# Reading a minibinder interface on a barstar-domain protein

An aspartate on a short helix presents its negative charge to the binder, with two more aspartates close by and aromatic residues on either side. It belongs to our target, a bacterial protein containing a barstar (barnase inhibitor) domain. We compare variants of an 82-residue minibinder at this site. All structures and binding effects here are computed, and only experiments could confirm them.

Target sequence: MTQNNFPERTLTIDGTRIQSIESFYAEINRVFMAKEDWKLGVSLDALDDMLYGGYGAAQGNAPVKLLWLNAEHSRTKLGIAATRAHYLDKLARPETFNHQHWLGVLHALEAGDGPTYFEQICQVFASHPRFTLELA

Starting binder: MTKKEVLQKIIEIHRTENLSREQREEFKRLVDEAMRGDRDAARAVFKANGIDIERLADKGYAGHRLARWLEASPEEAEKMRQ

In silico complex, binder last:
């Protein structure tokens, strides 16, 4: 990590702007996708793809520190209640979303075995060594 | 794999979350294959399955490419084939 030819870049997201899953992706799009002619989709799979594929502000080979300001506010807003609501919203539309998949993740969450949405975001960043998530 | 089967697998992936790396690479290949097929047929299949074309970007850049291809003019769509 410390032995590369590219200086670390710091990008900042503001946890006080992050009141919901939708506003998390609004903040990601504001910071990462400002110069693109399209918007990253509202899902963890889209976030993972951006970090893997290196588009938007994720382009290049430089290590990136993402500074998440006021992260405790976001942790609370993206906690169990928000995660449950997210899963229930998917379950309400079985013609659009795979009912068994979303039922499985809801069941795990209710049993205390599944991560909150905040934790899932952290896990996505942790799976990409080029990116370091700093909670402030 | 038939063109119908390609679209059905794209739909299956779109309906879930937490894709493995293998599924993500498969999705990219499925999108490339779908874009070599009939756009009107693809739009009809996605509509019949409740897929909002604008939300295909929920699966990242490949989903965005597919959405743009489905919404483009015939001339623009031909340029995107690959």
């Amino acid at each position: 990590m410390t032995q590369n030819n590219f200086p670390e870049r710091t990008l900042t997201i503001d946890g006080t702007r992050i009141q919901s899953i939708e506003s998390f992706y609004a903040e990601i799009n504001r910071v990462f996708m400002a110069k693109e002619d399209w918007k990253l989709g509202v899902s963890l799979d889209a976030l993972d793809d951006m970090l893997y594929g290196g588009y938007g502000a994720a382009q290049g080979n430089a290590p990136v520190k993402l500074l998440w300001l006021n992260a405790e506010h976001s942790r609370t807003k993206l906690g169990i209640a928000a995660t449950r609501a997210h899963y229930l919203d998917k379950l309400a539309r079985p013609e659009t979303f795979n009912h068994q998949h979303w039922l499985g993740v809801l069941h795990a969450l209710e049993a205390g075995d599944g991560p909150t949405y905040f934790e899932q975001i952290c896990q996505v960043f942790a799976s990409h060594p080029r990116f370091t998530l700093e909670l402030a | 794999m038939t063109k119908k089967e390609v679209l059905q697998k794209i739909i299956e992936i779109h309906r879930t979350e937490n894709l493995s790396r293998e599924q993500r690479e498969e999705f990219k290949r499925l999108v490339d294959e779908a874009m070599r097929g009939d756009r009107d047929a693809a739009r009809a299949v996605f509509k019949a399955n409740g897929i909002d074309i604008e939300r295909l970007a929920d699966k990242g850049y490949a989903g965005h490419r597919l959405a743009r291809w489905l919404e483009a003019s015939p001339e623009e769509a031909e340029k995107m084939r690959q």

That aspartate is target D45. Each mutant is built on the best design so far, called the reference, and compared with it. The starting binder is the first reference.

## The aromatic flanks and the acidic helix

What happens with G60T+Y61I, where a binder loop enters helix 5? Predicted affinity decreases sharply. In the reference, G60 lies just within reach of the target, while Y61 rests against target W38 and Y55. The mutant has no reliable modelled pose, so lost aromatic packing and lost glycine flexibility are only possible explanations.

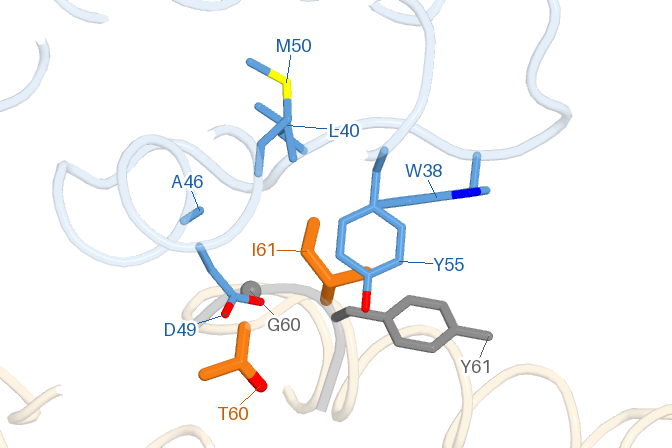
G60T+Y61I is shown near target W38, D49 and Y55, with old side chains gray, new ones orange and target residues blue. These views use one predicted model apiece and draw its polar contacts as dashes; the description keeps to bonds found in a majority of the models.

How about T16G+A57S, in a loop and helix 4? Predicted affinity is about the same. Glycine gives up T16's packing against target N98 and H101, which suggests that this contact is dispensable. Serine, like alanine, only grazes the target.

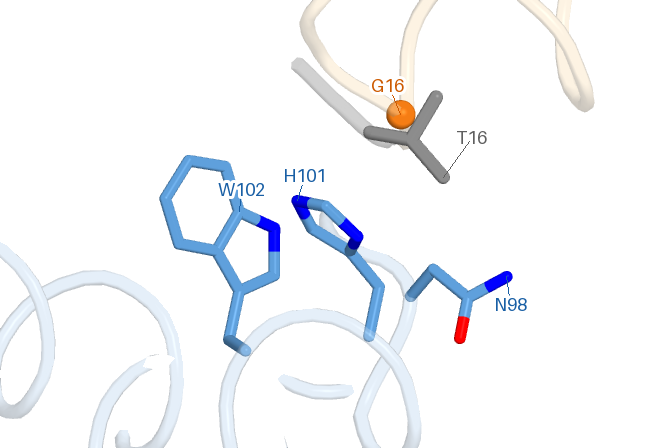
T16G is shown beside target N98, H101 and W102.

What do two tyrosines, I51Y+D58Y, do? They bring a large increase in predicted affinity, and this mutant becomes the reference. On helix 4, Y58 keeps the backbone hydrogen bonds to target S43 and A46 and spreads its ring across G41, V42 and S43. Loop residue Y51 makes no lasting contact, but neither substitution can be credited alone.

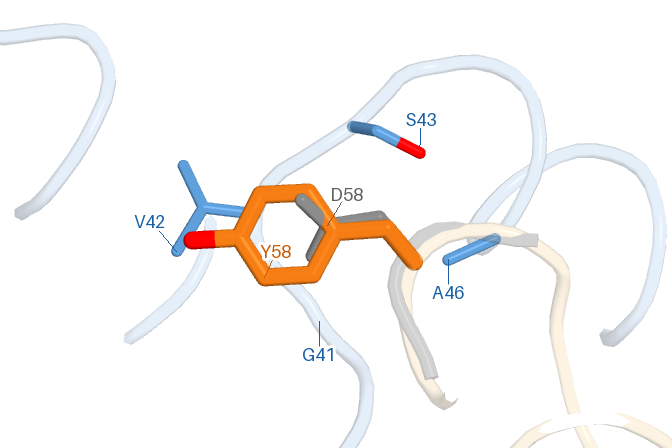
D58Y is shown with target G41, V42, S43 and A46.

And R24H+Y58D, which alters helix 2 and restores the aspartate? Predicted affinity increases, and both substitutions carry forward. R24's salt bridges to target D45, D48 and D49 give way to a histidine that lies against D45 and D49 and hydrogen-bonds to D48. Fit may matter more than charge here. Binder D58 retains both backbone bonds, so the tyrosine appears unnecessary in this setting.

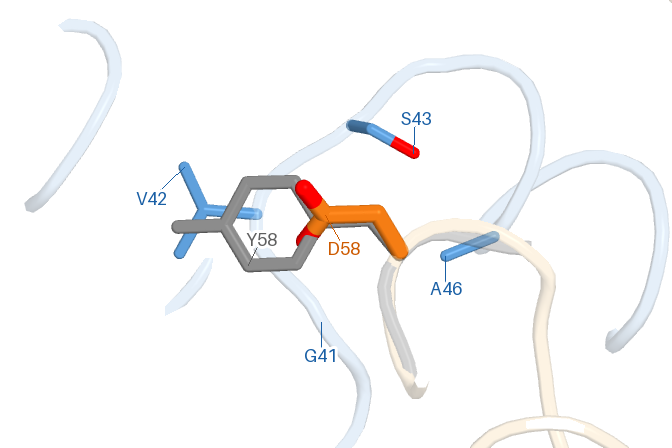
Y58D is shown with target G41, V42, S43 and A46.

Suppose helices 1 and 5 become more hydrophobic, through R15F+H64M? Predicted affinity decreases greatly. F15 leans on target T96 and F97 but cannot replace arginine's hydrogen bond to the P94 backbone. M64 still meets target W38, making position 15 the likelier cause.

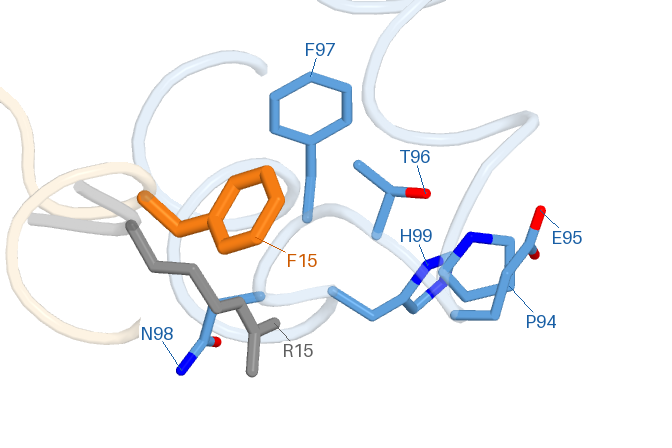
R15F is shown along target P94 to H99.

What follows from K59N+Y61H+H64K, in and just before helix 5? The result is a steep decrease in predicted affinity. H61 and K64 preserve the contacts with the target's aromatic rings, but N59 loses lysine's packing and salt bridge with target D45. A short, neutral amide plausibly serves that carboxylate less well.

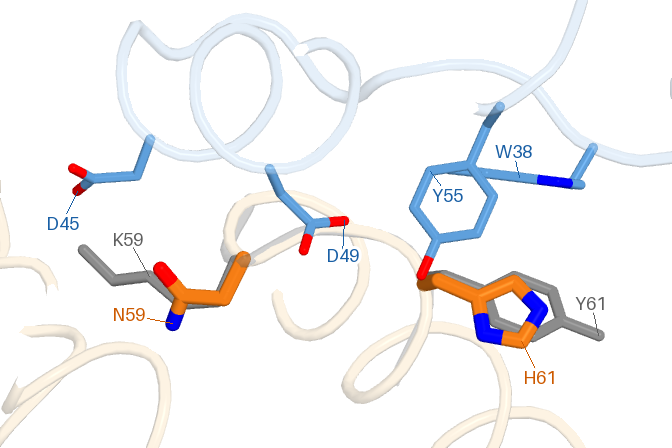
K59N and Y61H are shown near target W38, D45, D49 and Y55.

## The charged surfaces at target R93 and D45

How does D52K+R55E+A67Q fare, with its two charge reversals? Predicted affinity increases, and all three substitutions join the reference. On helix 4, R55 sits near the like charges of target K90 and R93, whereas E55 forms a salt bridge with R93. The backbones of binder N49 and G50 also gain hydrogen bonds to that target loop. These gains probably outweigh placing K52 near target R93, while Q67 has no steady contact.

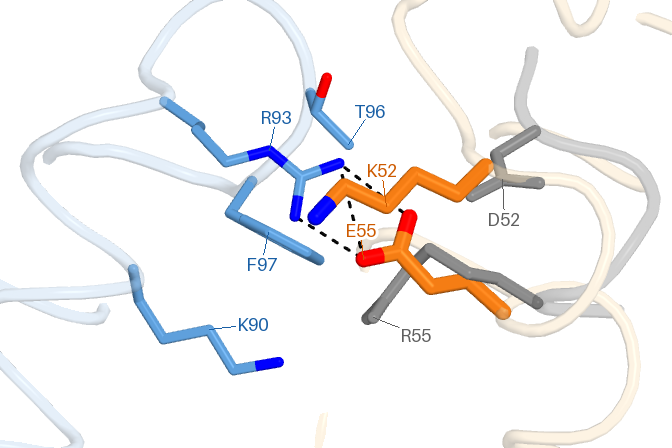
D52K and R55E are shown with target K90, R93, T96 and F97.

What about the loop substitutions L19R+K59H? Predicted affinity decreases. R19 adds a salt bridge to target D49, but H59 surrenders the one to D45, and binder H24 loses its hydrogen bond to target D48. The new ion pair apparently does not repay those losses.

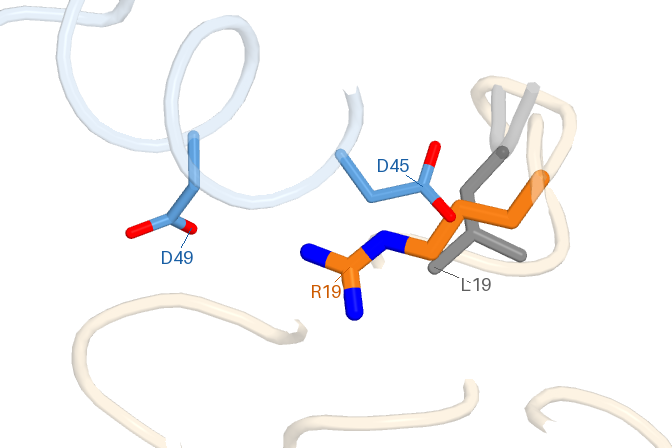
L19R is shown beside target D45 and D49.

If one side chain shrinks and another grows, as in L19A+A57Y, what results? Predicted affinity decreases markedly. Alanine keeps the backbone bond to target D45 but loses leucine's packing, and binder H24 loses contacts with the acidic helix. Y57 reaches target L40 and G41, though its bulk could also be disruptive.

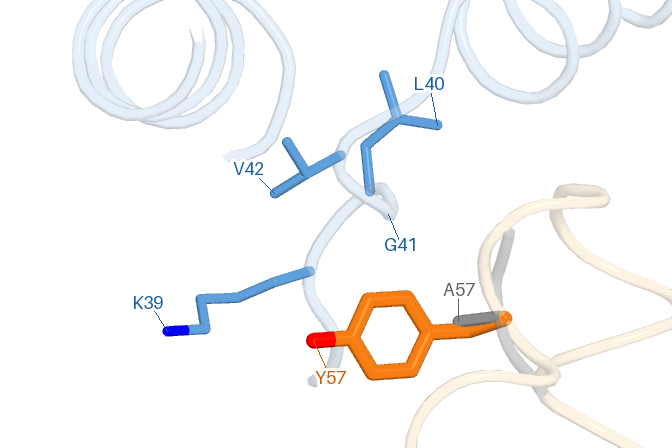
A57Y is shown along target K39 to V42.

Where does L19P+H24R lead? It leads to a large decrease in predicted affinity. Proline, which has no backbone NH, loses the hydrogen bond to target D45 along with most of the packing. R24 forms salt bridges with target D45 and D48 but lacks histidine's contact with D49 and Y52. Either substitution could contribute.

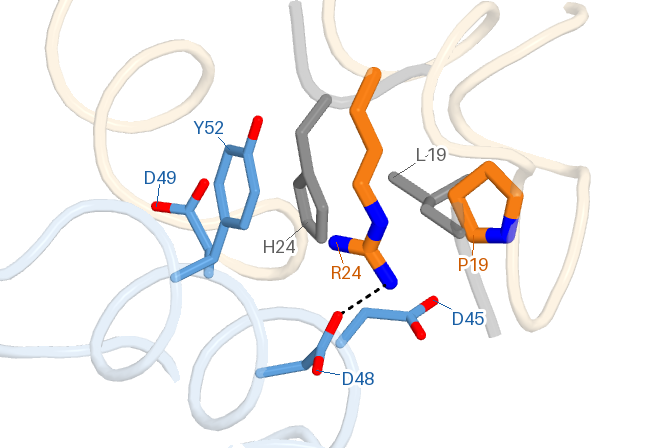
L19P+H24R is shown with target D45, D48, D49 and Y52.

What should we expect from Q23E+E55S, on helices 2 and 4? Predicted affinity decreases. Position 23 has no stable partner before or after. Serine loses the salt bridge to target R93, and the backbone bonds from binder N49 and G50 disappear too, suggesting that E55 helps hold the two loops together.

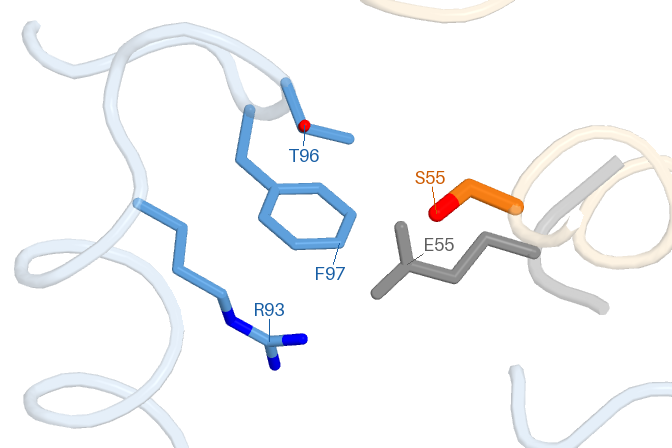
E55S is shown near target R93, T96 and F97.

## The loops around the acidic helix

Does Y51I+K52E+Y61R shift the balance? Predicted affinity is essentially unchanged. In this reference Y51 touches target T96 and hydrogen-bonds to its backbone, and isoleucine does neither. However, E52 removes a positive charge beside target R93, and R61 retains the packing against target W38 and Y55 while adding a bond to the G54 backbone. Gains and losses may cancel, and the reference stays.

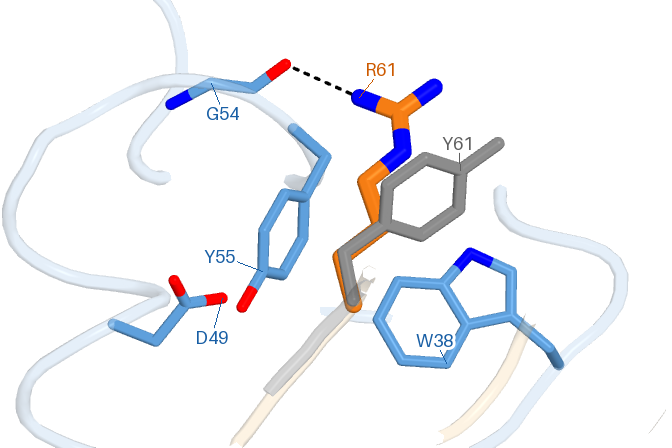
Y61R is shown with target W38, D49, G54 and Y55.

What if two acids change length, in E17D+D58E? Predicted affinity holds roughly level, so neither is kept. D17 adds a hydrogen bond to target H101, and E58 a salt bridge to target K90, while binder R15 loses contact with target N98. Such polar pairs may gain little over their interactions with water.

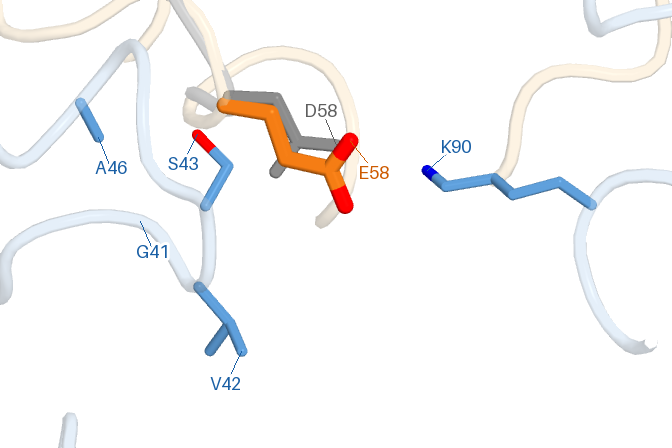
D58E is shown near target S43, A46 and K90.

How does E17L+G50S+Y61R compare? Predicted affinity decreases sharply, and the pose shifts. L17 keeps target W102 as a partner but loses H101, and S50 loses glycine's backbone bonds to target R93 and T96. Since Y61R is tolerated in another combination, suspicion falls on the two loop substitutions.

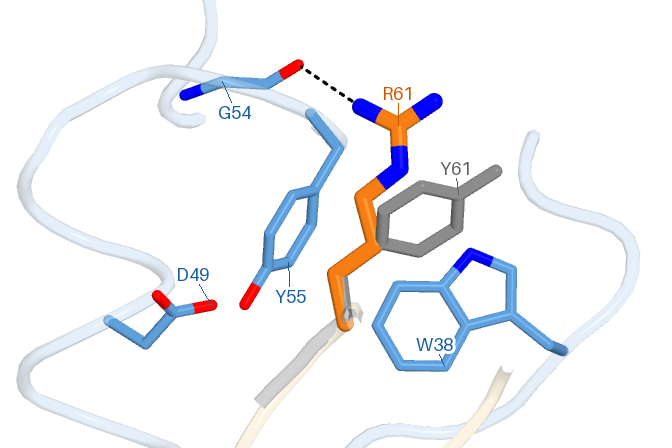
Y61R is shown among target W38, D49, G54 and Y55.

What comes of H24N+Y51L+D58R? There is a decrease in predicted affinity. Asparagine scarcely reaches the acidic helix that H24 covers, and L51 lets go of target T96. R58 keeps its backbone bonds and adds contact with target F97. An earlier mutant tolerates losing Y51, so the missing histidine is a reasonable suspect.

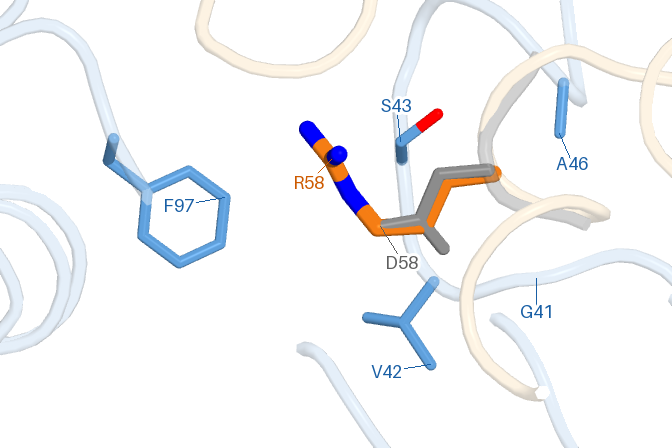
D58R is shown with target S43, A46 and F97.

And L19Q+N49G, in a loop and at the end of helix 3? Predicted affinity decreases greatly. Q19 preserves leucine's contacts with target D45, but binder positions 49, 50 and 51 all lose their hydrogen bonds to the target's T96 loop. Glycine may loosen this segment, although a cost from the more polar glutamine remains possible.

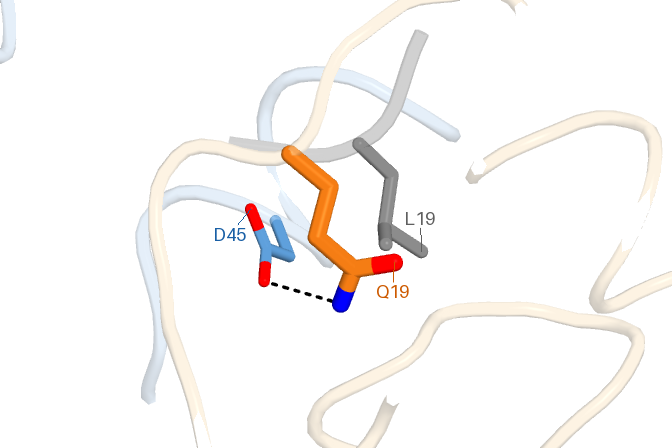
L19Q is shown beside target D45.

## The target loop from R93 to N98

How do the aromatic rings of K52W+E55Y fare? Predicted affinity decreases. Binder Y55 hydrogen-bonds to target R93 and lies against R93, T96 and F97, while W52 gains a backbone bond to target T96. Yet the salt bridge is gone, as are some backbone bonds from binder N49 and G50. As with serine, a neutral residue at 55 seems a poor replacement for the acid.

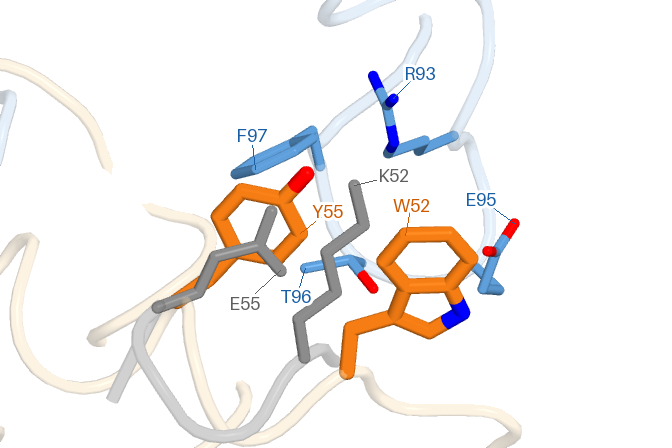
K52W+E55Y is shown with target R93, E95, T96 and F97.

What is the effect of R15F+D58S? The decrease in predicted affinity is large. F15 settles against target T96 and F97, giving up arginine's bond to the T96 backbone and its packing with N98. S58 keeps its backbone bonds but no longer packs against target S43. Both mutants containing R15F fare badly, suggesting that this target loop favors a hydrogen-bond donor.

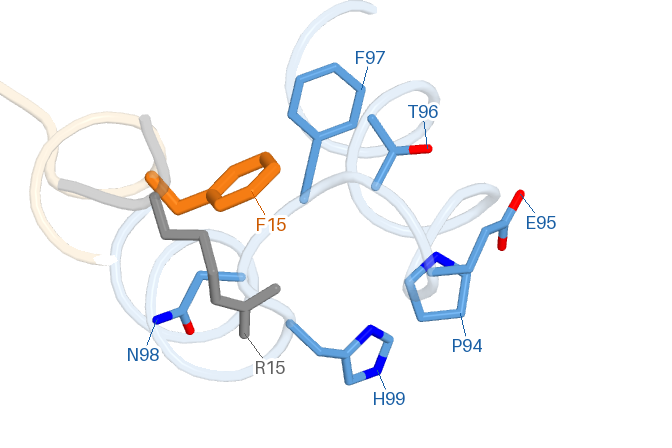
R15F is shown near target T96, F97 and N98.

What does E17A+L19F+N49D do? Predicted affinity decreases steeply. A17 and F19 keep their predecessors' packing partners, so their contacts explain little. Binder D49 loses the backbone bond to target T96 and brushes E95, while binder G50 also loses its bonds. Repulsion between the two acids may unsettle this segment.

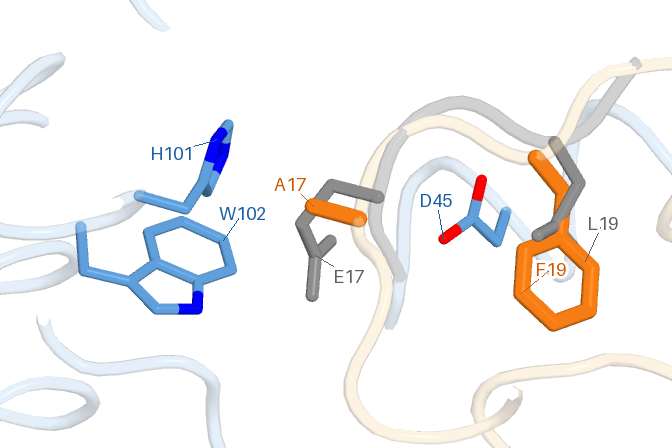
E17A and L19F are shown with target D45, H101 and W102.

## The whole interface

The best design overall is the reference established by D52K+R55E+A67Q. It differs from the start by R24H+I51Y+D52K+R55E+A67Q, has far higher predicted affinity, and is modelled with a confident interface.

Final binder: MTKKEVLQKIIEIHRTENLSREQHEEFKRLVDEAMRGDRDAARAVFKANGYKIEELADKGYAGHRLQRWLEASPEEAEKMRQ

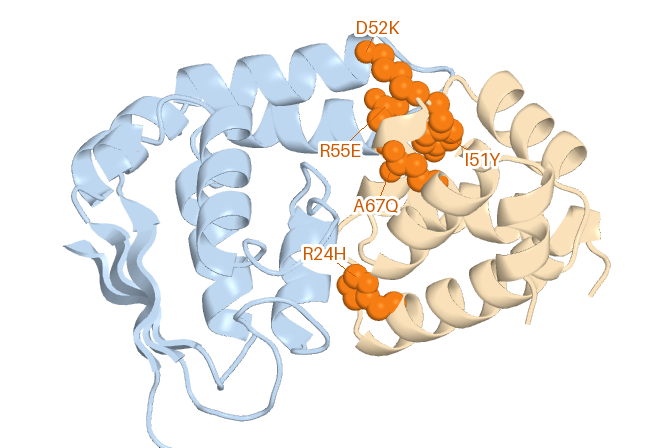
The final complex is shown with the target pale blue, the binder pale orange and side chains that differ from the start as orange spheres.

What does this target want? Every mutant combines substitutions, so preferences at single positions are inferences. At the target's acidic helix, the predictions favor binder L19 for packing and a backbone bond, H24 for a compact polar ring, and K59 for a salt bridge to D45. Along the target's R93 to N98 loop, they favor a hydrogen-bond donor at binder position 15, an acid at 55, and an intact N49 and G50. Against target W38 and Y55, they favor a large side chain at 61, tyrosine or possibly arginine, preceded by glycine. Position 58 works largely through its backbone and accepts several side chains.

The predictions disfavor phenylalanine at 15, replacing L19 or K59, neutralizing E55, and disturbing binder positions 49 and 50. In these models, an added salt bridge or ring seldom makes up for breaking the hydrogen bonds already in place.